The target was a RidA family protein from Actinomycetota: MNEIVVPAGIAPPAANYALGVVTTEATRWLHTAGVVATRPDGSVPPSIEEQARTVWNNVGAILEAAAMPIASVVNVTTYVVAGVHLAPVMAARDRFMDGHLAASTLVVVPALARPDWLVEISLVAAR

The starting binder was this nanobody, numbered sequentially along its chain: EVQLVESGGGLVQPGGSLRLSCAASGFTSDSEYDYWVRQAPGKGLEWVSEINTKDGDTKYPDSVKGRFTISRDNAKNTLYLQMNSLRPEDTAVYYCAKLVILPSGHVQEYRGQGTLVTVSS

Structure prediction before any mutation:
Amino acid sequence: MNEIVVPAGIAPPAANYALGVVTTEATRWLHTAGVVATRPDGSVPPSIEEQARTVWNNVGAILEAAAMPIASVVNVTTYVVAGVHLAPVMAARDRFMDGHLAASTLVVVPALARPDWLVEISLVAAR
Amino acid sequence: EVQLVESGGGLVQPGGSLRLSCAASGFTSDSEYDYWVRQAPGKGLEWVSEINTKDGDTKYPDSVKGRFTISRDNAKNTLYLQMNSLRPEDTAVYYCAKLVILPSGHVQEYRGQGTLVTVSS
Repeated sequence: MNEIVVPAGIAPPAANYALGVVTTEATRWLHTAGVVATRPDGSVPPSIEEQARTVWNNVGAILEAAAMPIASVVNVTTYVVAGVHLAPVMAARDRFMDGHLAASTLVVVPALARPDWLVEISLVAAR
Repeated sequence: EVQLVESGGGLVQPGGSLRLSCAASGFTSDSEYDYWVRQAPGKGLEWVSEINTKDGDTKYPDSVKGRFTISRDNAKNTLYLQMNSLRPEDTAVYYCAKLVILPSGHVQEYRGQGTLVTVSS
């Protein structure tokens, strides 16, 4: 069972995420690799909007293959290259999550492993 | 103490305009990104504008593109949202937010208390 924590005395989230998620009695865990915006043919879209959508499509394929529903996602870590607009990245997450809130970390980095990669996401799901 | 205080909300007729302001104080470093989010009754947060504070580049979702304009006045330490051609679906509490990037690369998020915009005849 996954429960959102709403602490008193700290600033509320500025986006659609939970400050914490408590998991109890989980019997199935999924930890993804860092997922980037590579299409099946190996290409990477040029824009941050397209890359964010593609990353979440790839994440969705992993969740489906693992039989883990969106509601089981407990933690999302997002890496974004400096200078890239963040709002489209957060919007892509929010559209994919469809009202589900997970713990979330967004980190801005100088570069990812390839210069054409603008965003990389890993997550943890538990059910 | 870090503070973000929104103002300028109110009741406006469809097709009207409002300008929201967000006064910032207590920050020890400049933000990397400033943005506005809104929350309509019973809905989640929806971003409506973002500005990169280093180069001034702006971005908007399709729902408000061409109607809303984000801007900054660095001398007054104030963020603005100009809203034109307002529609009933723009009714929401509007929050300003600032994202400060730490030397480690982590992002600190700060959000104000919000100001209500009601678009109704």

All structures and binding outcomes described here were computed, and none was measured.

The first candidate carried the binder edits K59M in CDR2 and Y110L in CDR3. K59 had formed a salt bridge with target E49 and rested against target H85 and P88, while Y110 had no steady contact. The pair was predicted to improve binding and became the parent, the design on which further edits were made. M59 gave up the salt bridge but kept H85 and P88, suggesting that a nonpolar chain suited those rings. L110 made no lasting contact.

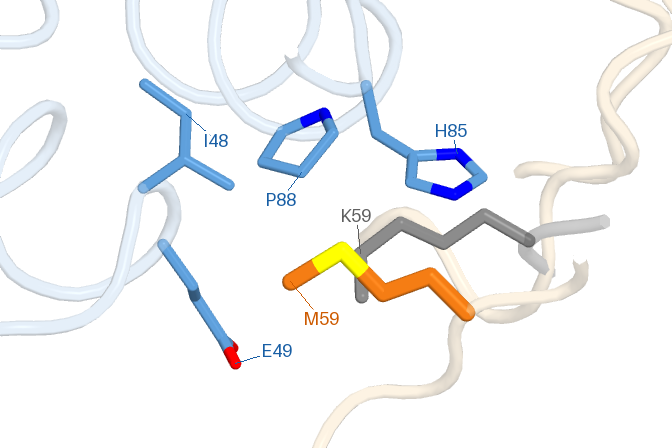
K59M beside target E49, H85 and P88, with the old side chain gray, the new one orange and target residues blue. Each close-up shows one of several predicted models, with close polar atoms joined by dashes; only those that persist from model to model count as bonds in the text.

Next came E50Y and M59Y in CDR2, with E109L in CDR3. E50 had hydrogen-bonded to target H85 and the backbone of target L86 and A87; M59 had touched target H85 and P88, and E109 had grazed target A14 and A15. The edits were predicted to be tolerated, with no gain, so the parent stayed. Y50 kept only A87, binder D57 lost its hydrogen bond to H85, and L109 made faint contacts. A new hydrogen bond from Y59 to H85 may have partly compensated.

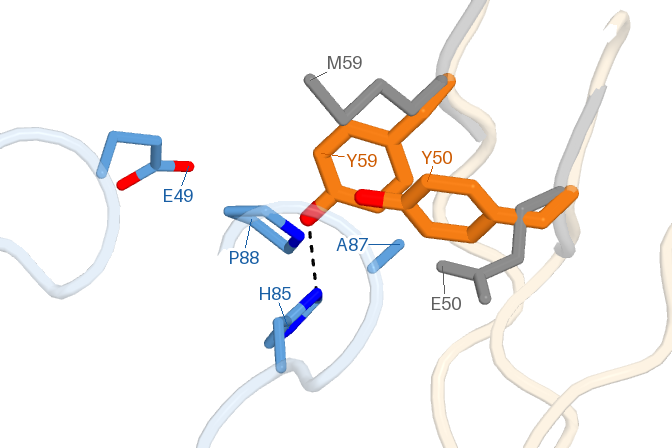
E50Y and M59Y near target H85, A87 and P88, with the old binder laid onto the new pose.

Y33L in CDR1 was tried with E50R. Y33 had hydrogen-bonded to the backbone of target V84 and leaned on target H85 and L86, residues that E50 also held. The predicted effect was strongly negative. The candidate could not be placed reliably on the target, so its contacts were unknown. Plausibly, arginine could not replace a carboxylate that accepted backbone hydrogen bonds, and leucine lacked the tyrosine's hydroxyl.

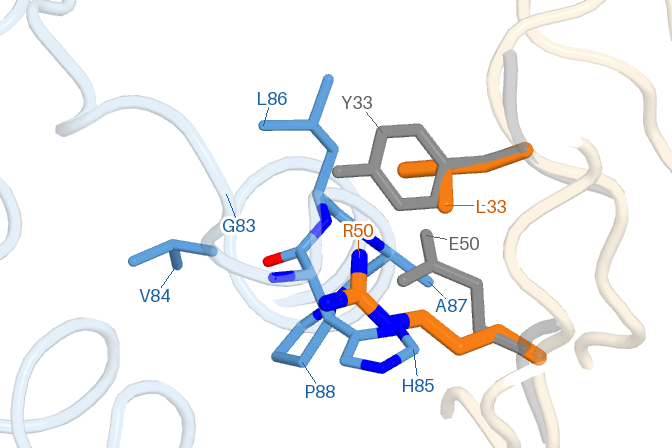
E50R and Y33L near target G83 to P88, with the variant laid onto the parent's pose.

Another candidate combined G56D in CDR2 with L99F and E109G in CDR3. G56 had no stable contact, L99 had lain against target L86, and E109 had only brushed target A14 and A15. This combination was predicted to improve binding greatly and became the parent. F99 reached target A14 and M90, and binder Y35 also gained contact with M90, while D56 stayed unengaged and G109 skimmed A14. The larger ring probably bridged the target's loop and helix, perhaps with glycine making room, although the edits were not tested separately.

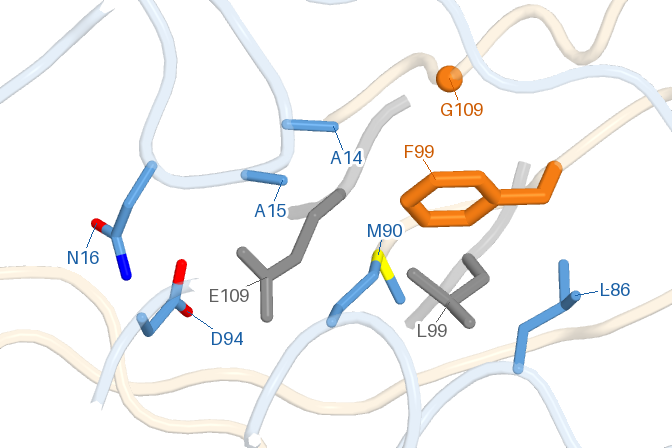
L99F and E109G among target A14, A15, L86 and M90.

E50S was then paired with V107Y in CDR3. E50 had held target H85 to A87, while binder V107 had lain against target L106 and shared a backbone hydrogen bond with it. The pair was predicted to be severely damaging. No dependable arrangement of the complex emerged. Serine may have been too short for the glutamate's bonds, or tyrosine too bulky beside the target strand.

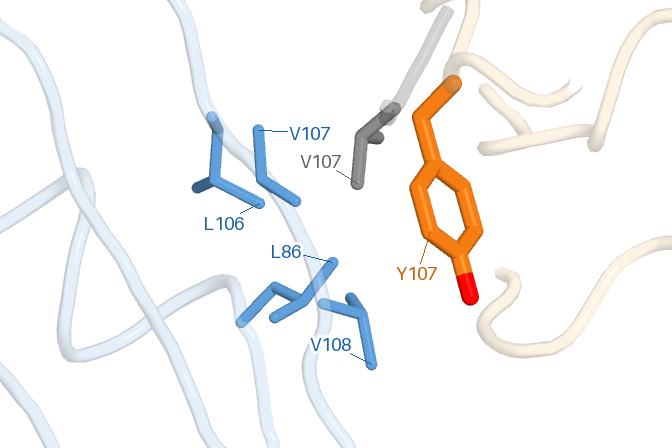
Binder V107Y near target L86, L106, V107 and V108.

E50I and L110V replaced the same hydrogen-bonding glutamate and a leucine that just reached target A14. They were predicted to impair binding sharply. I50 touched target A87 but made no hydrogen bonds, and binder Y35 lost target A87 and M90, though binder V107 gained target L86. Since V110 behaved much like leucine, the missing polar contacts at position 50 seemed the likelier cause.

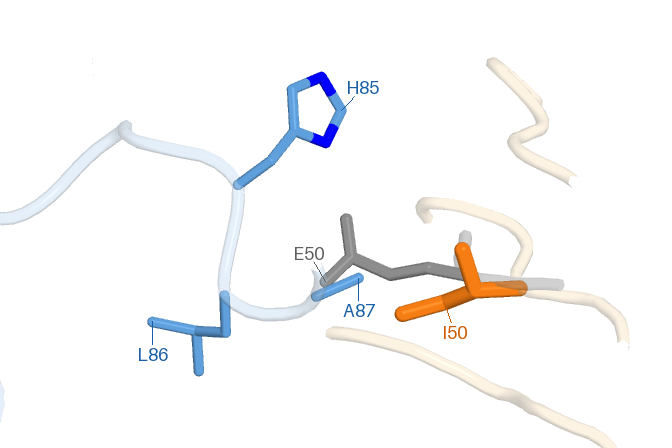
E50I beside target H85, L86 and A87.

F99L, H106R and G109E all lay in CDR3. F99 had spanned target A14 and M90, H106 had rested on target V107, and G109 had grazed A14. The predicted effect was large and negative. L99 returned to target L86, E109 pressed on A14, and R106 only skimmed the target strand. Binder framework residues L45 and R111 lost hydrogen bonds to target N16 and P13, despite added packing by L45 and W47. This fitted a benefit from F99 with G109, although H106R could have shared the blame.

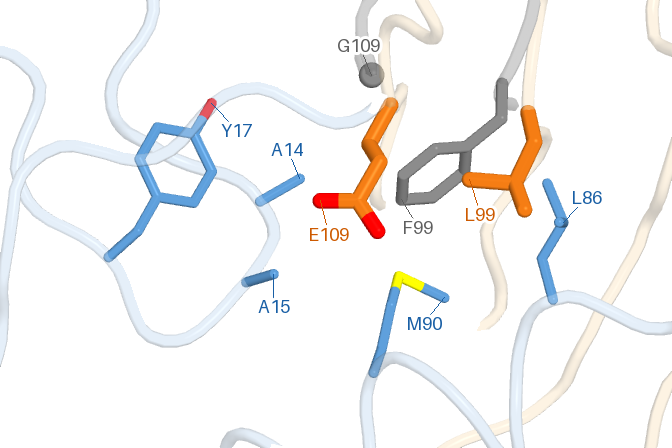
F99L and G109E near target A14, Y17, L86 and M90.

The next candidate joined Y35F in CDR1 to A97Y and I101F in CDR3. Y35 had contacted target A87 and M90, A97 had lightly touched target A14, and I101 had sat against target V108. Together they were predicted to be highly damaging. F35 kept its helix contacts and Y97 met A14, but binder F99 lost A14. F101 disengaged, while binder G105 lost its backbone bond to target V108 and H106 its contact with target V107. The added bulk may have pushed CDR3 out of position.

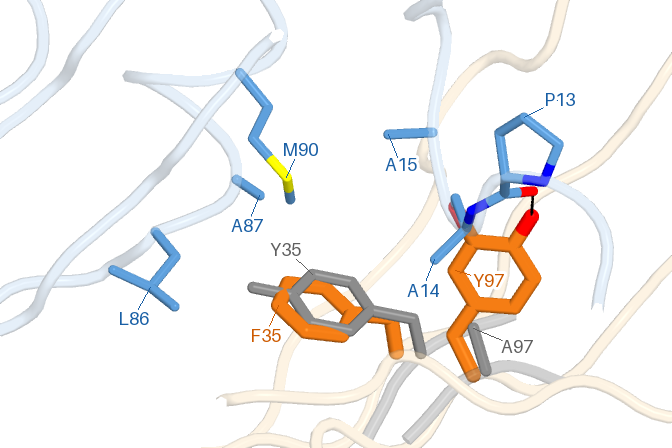
Y35F and A97Y near target A14, L86, A87 and M90.

Y33T and F99I each removed a ring. Y33 had bonded to the target's V84 backbone and touched its L86, and F99 had linked target A14 and M90. Binding was predicted to be greatly impaired. T33 had no steady partner, I99 settled on L86 instead, and binder Y35 lost target A87. Both smaller side chains apparently lacked the reach of the rings.

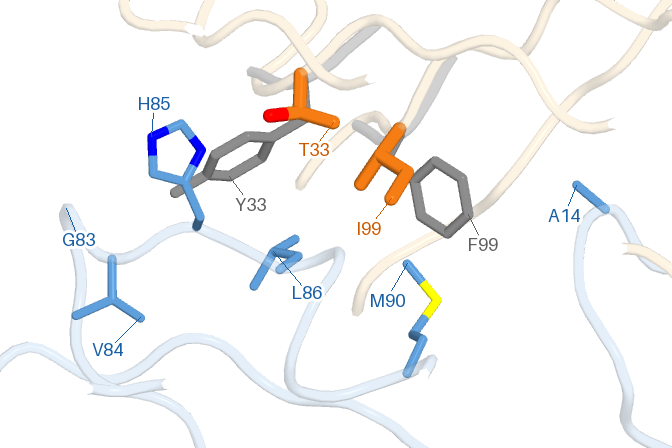
Y33T and F99I with target A14, V84, L86 and M90.

M59S and G109L altered a methionine lying on target H85 and P88 and a glycine at the edge of target A14. The predicted effect was strongly negative. S59 retained only H85. L109 rested against A14, but binder F99 lost both A14 and target M90, and binder I101 lost target V108. Leucine may have crowded the phenylalanine out, while serine left the proline uncovered.

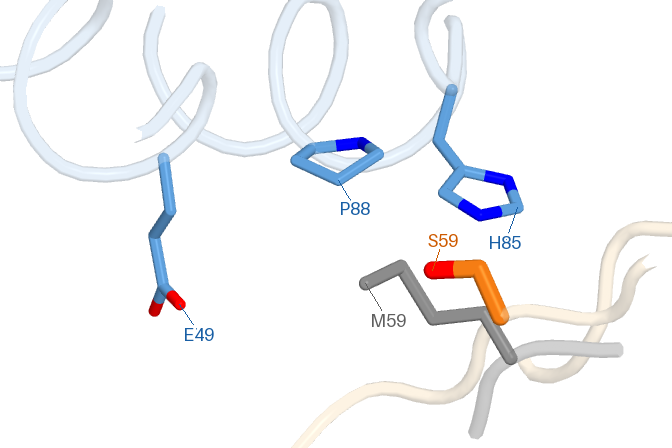
M59S beside target E49, H85 and P88.

Y33F came with the CDR3 edits S104D and V107N. Y33 had bonded to the backbone of target V84, S104 had brushed target V107, and binder V107 had paired with target L106. The set was predicted to be very damaging. F33 touched target H85 and L86 without the hydrogen bond, D104 made no steady contact, and N107 bonded to the L106 backbone but no longer nestled against it. Binder F99 shifted to L86, and binder H106 lost target V107. Both the missing hydroxyl and a looser CDR3 could have contributed.

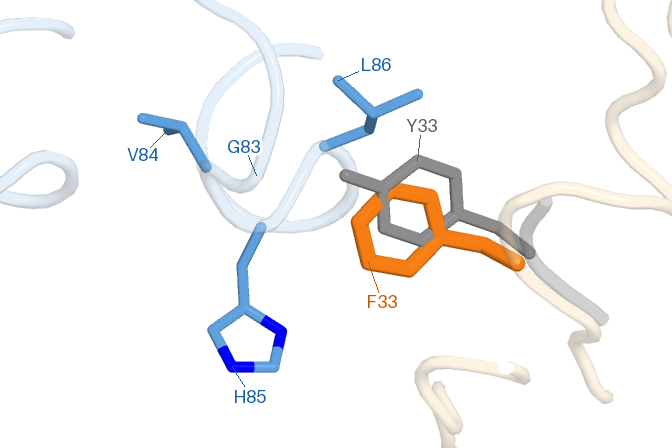
Y33F near target G83, V84, H85 and L86.

Y33D, D57N and G105F changed a residue in each CDR. Y33 had hydrogen-bonded to target V84, D57 to target H85, and G105, through its backbone, to target V108. The candidate was predicted to impair binding substantially. D33 and N57 made only glancing contacts, whereas F105 preserved the backbone bond. The cost therefore probably arose around target V84 and H85.

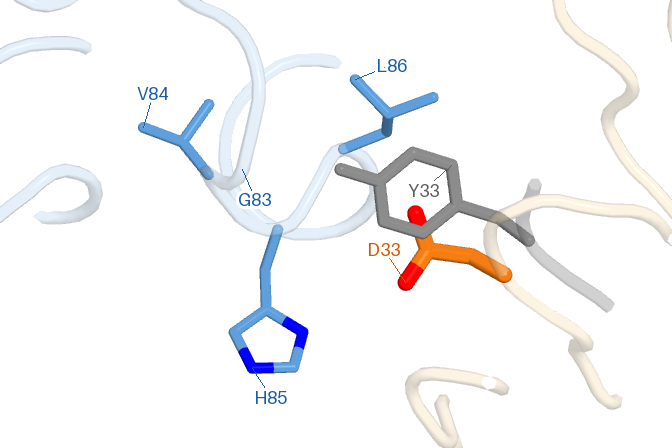
Y33D beside target G83 to L86.

E50D and D57Y changed the CDR2 carboxylates that had hydrogen-bonded to target H85, with E50 also holding the target's L86 and A87 backbone. The predicted effect was heavily negative. D50 touched A87 and Y57 touched H85, but neither formed a hydrogen bond, and binder F99 traded target A14 for L86. Aspartate has glutamate's charge but is a carbon shorter, so reach may have mattered at position 50.

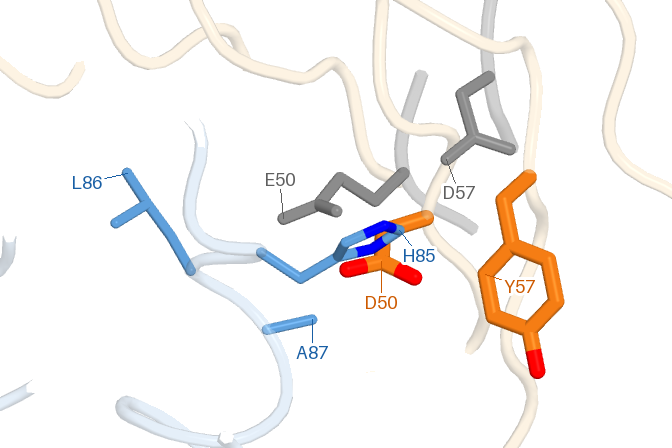
E50D and D57Y near target H85, L86 and A87.

In the following candidate, Y33S replaced the tyrosine on target V84 and L86, and V107F replaced the binder valine on target L106. These edits were predicted to be seriously damaging. S33 fell out of contact. F107 touched target L106 and V108 but lacked the backbone bond, while binder H106 lost target V107 and binder F99 lost target A14. Wider side-chain contact seemingly could not repay the lost hydrogen bonds.

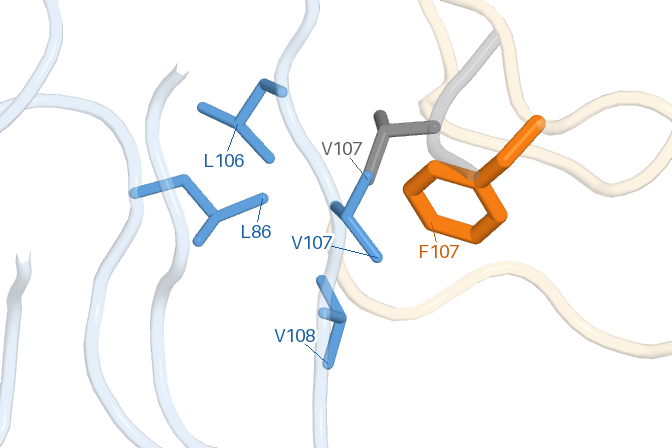
Binder V107F among target L86, L106, V107 and V108.

F99I and H106R revisited the ring between target A14 and M90 and the histidine on target V107. They were predicted to impair binding. I99 moved to target L86, R106 only grazed the strand, and binder R111 lost its bond to the target P13 backbone. As with leucine, an aliphatic residue at position 99 appeared unable to bridge loop and helix, though its effect was not separated from that of H106R.

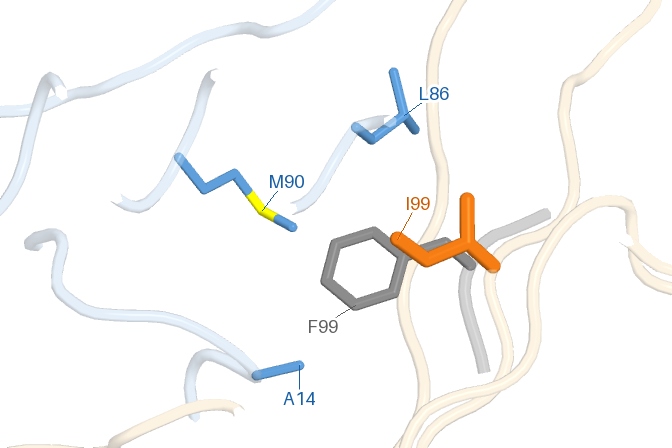
F99I with target A14, L86 and M90.

Y35W was combined with E50M. Y35 had lain on target A87 and M90, and E50 had bonded to target H85 and the adjoining backbone. The predicted effect was negative. W35 kept the tyrosine's partners, whereas M50 merely touched A87. Methionine offers length without a carboxylate, so the lost hydrogen bonds were the more likely explanation.

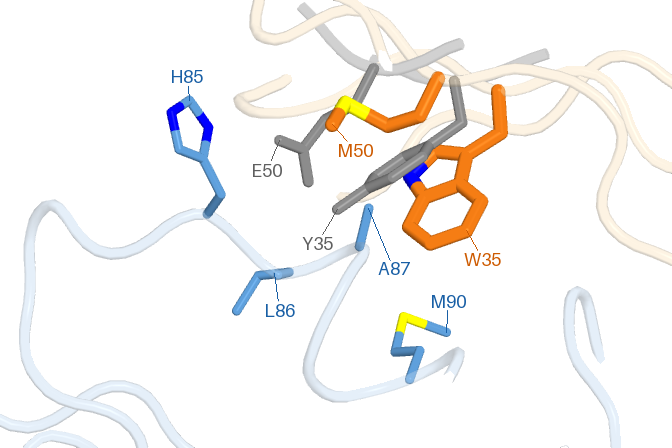
E50M and Y35W near target H85, L86, A87 and M90.

A97L and G105Y enlarged small CDR3 residues. A97 had just reached target A14, and G105 had paired backbone to backbone with target V108. The candidate was predicted to be strongly damaging. L97 contacted A14 while binder F99 left it for target L86, and Y105 lost the backbone bond, only brushing target V107 and V108. As with A97Y, a larger residue at position 97 may have competed with F99 for A14.

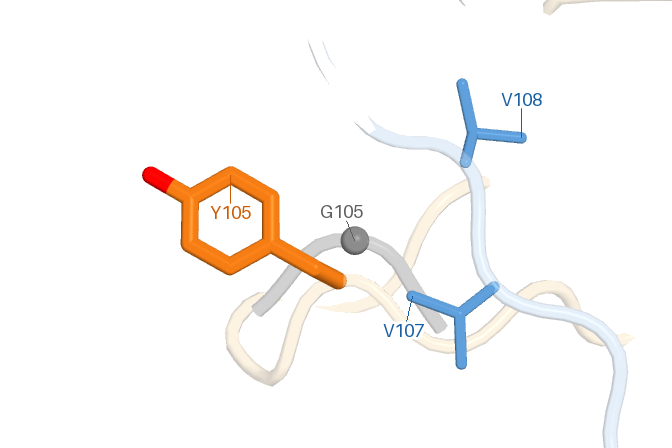
G105Y beside target V107 and V108.

N52E and M59L both lay in CDR2. N52 had no steady partner, and M59 had rested on target H85 and P88. The pair was predicted to be advantageous and became the parent. E52 lay against H85 and hydrogen-bonded to it, while L59 kept the methionine's contacts. The longer acidic side chain probably helped by reaching the histidine, although leucine may also have contributed.

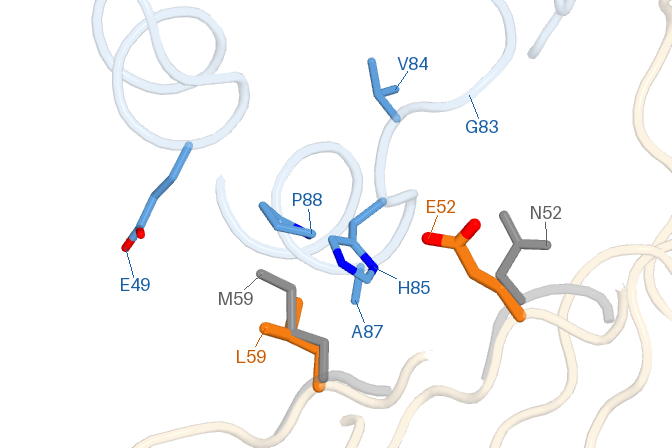
M59L and N52E near target V84, H85, A87 and P88.

That candidate was the best overall, carrying N52E, G56D, K59L, L99F, E109G and Y110L. Its interface was modelled with confidence, and it was predicted to bind far better than the starting nanobody.

Its sequence was: EVQLVESGGGLVQPGGSLRLSCAASGFTSDSEYDYWVRQAPGKGLEWVSEIETKDDDTLYPDSVKGRFTISRDNAKNTLYLQMNSLRPEDTAVYYCAKFVILPSGHVQGLRGQGTLVTVSS

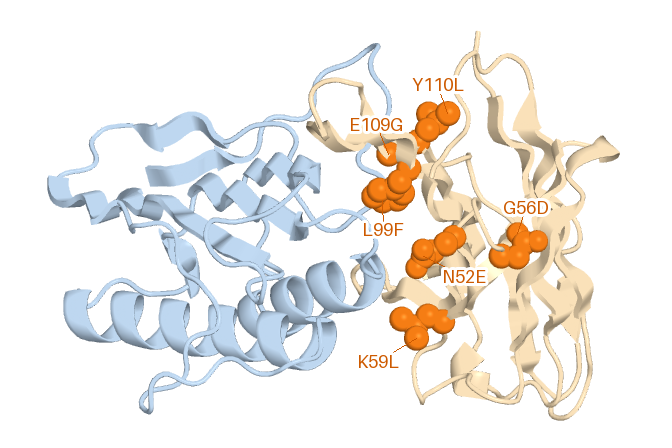
The final complex, with the target pale blue, the binder pale orange and side chains that differ from the start as orange spheres.

The predictions favored a binder that surrounded target H85 with the carboxylates of E50, E52 and D57, with E50 also bonding to the target's L86 and A87 backbone. Nearby, they favored tyrosine at binder position 33 for the target V84 backbone, and a nonpolar chain at 59 against target H85 and P88. Binder F99, accompanied by small residues at 97 and 109, bridged target A14 and M90, while Y35 covered the helix. Binder I101, G105, H106 and V107 held the target strand from L106 to V108, and framework L45 and R111 held the target loop from P12 to N16.

Because edits always came in groups, these preferences remained inferences. The predictions generally disfavored replacing binder E50, which was tolerated only in an early candidate where Y59 bonded to target H85. They also argued against removing the hydroxyl or ring of Y33, making position 99 aliphatic, crowding F99 from 97 or 109, and disturbing the CDR3 backbone pairing with the target strand.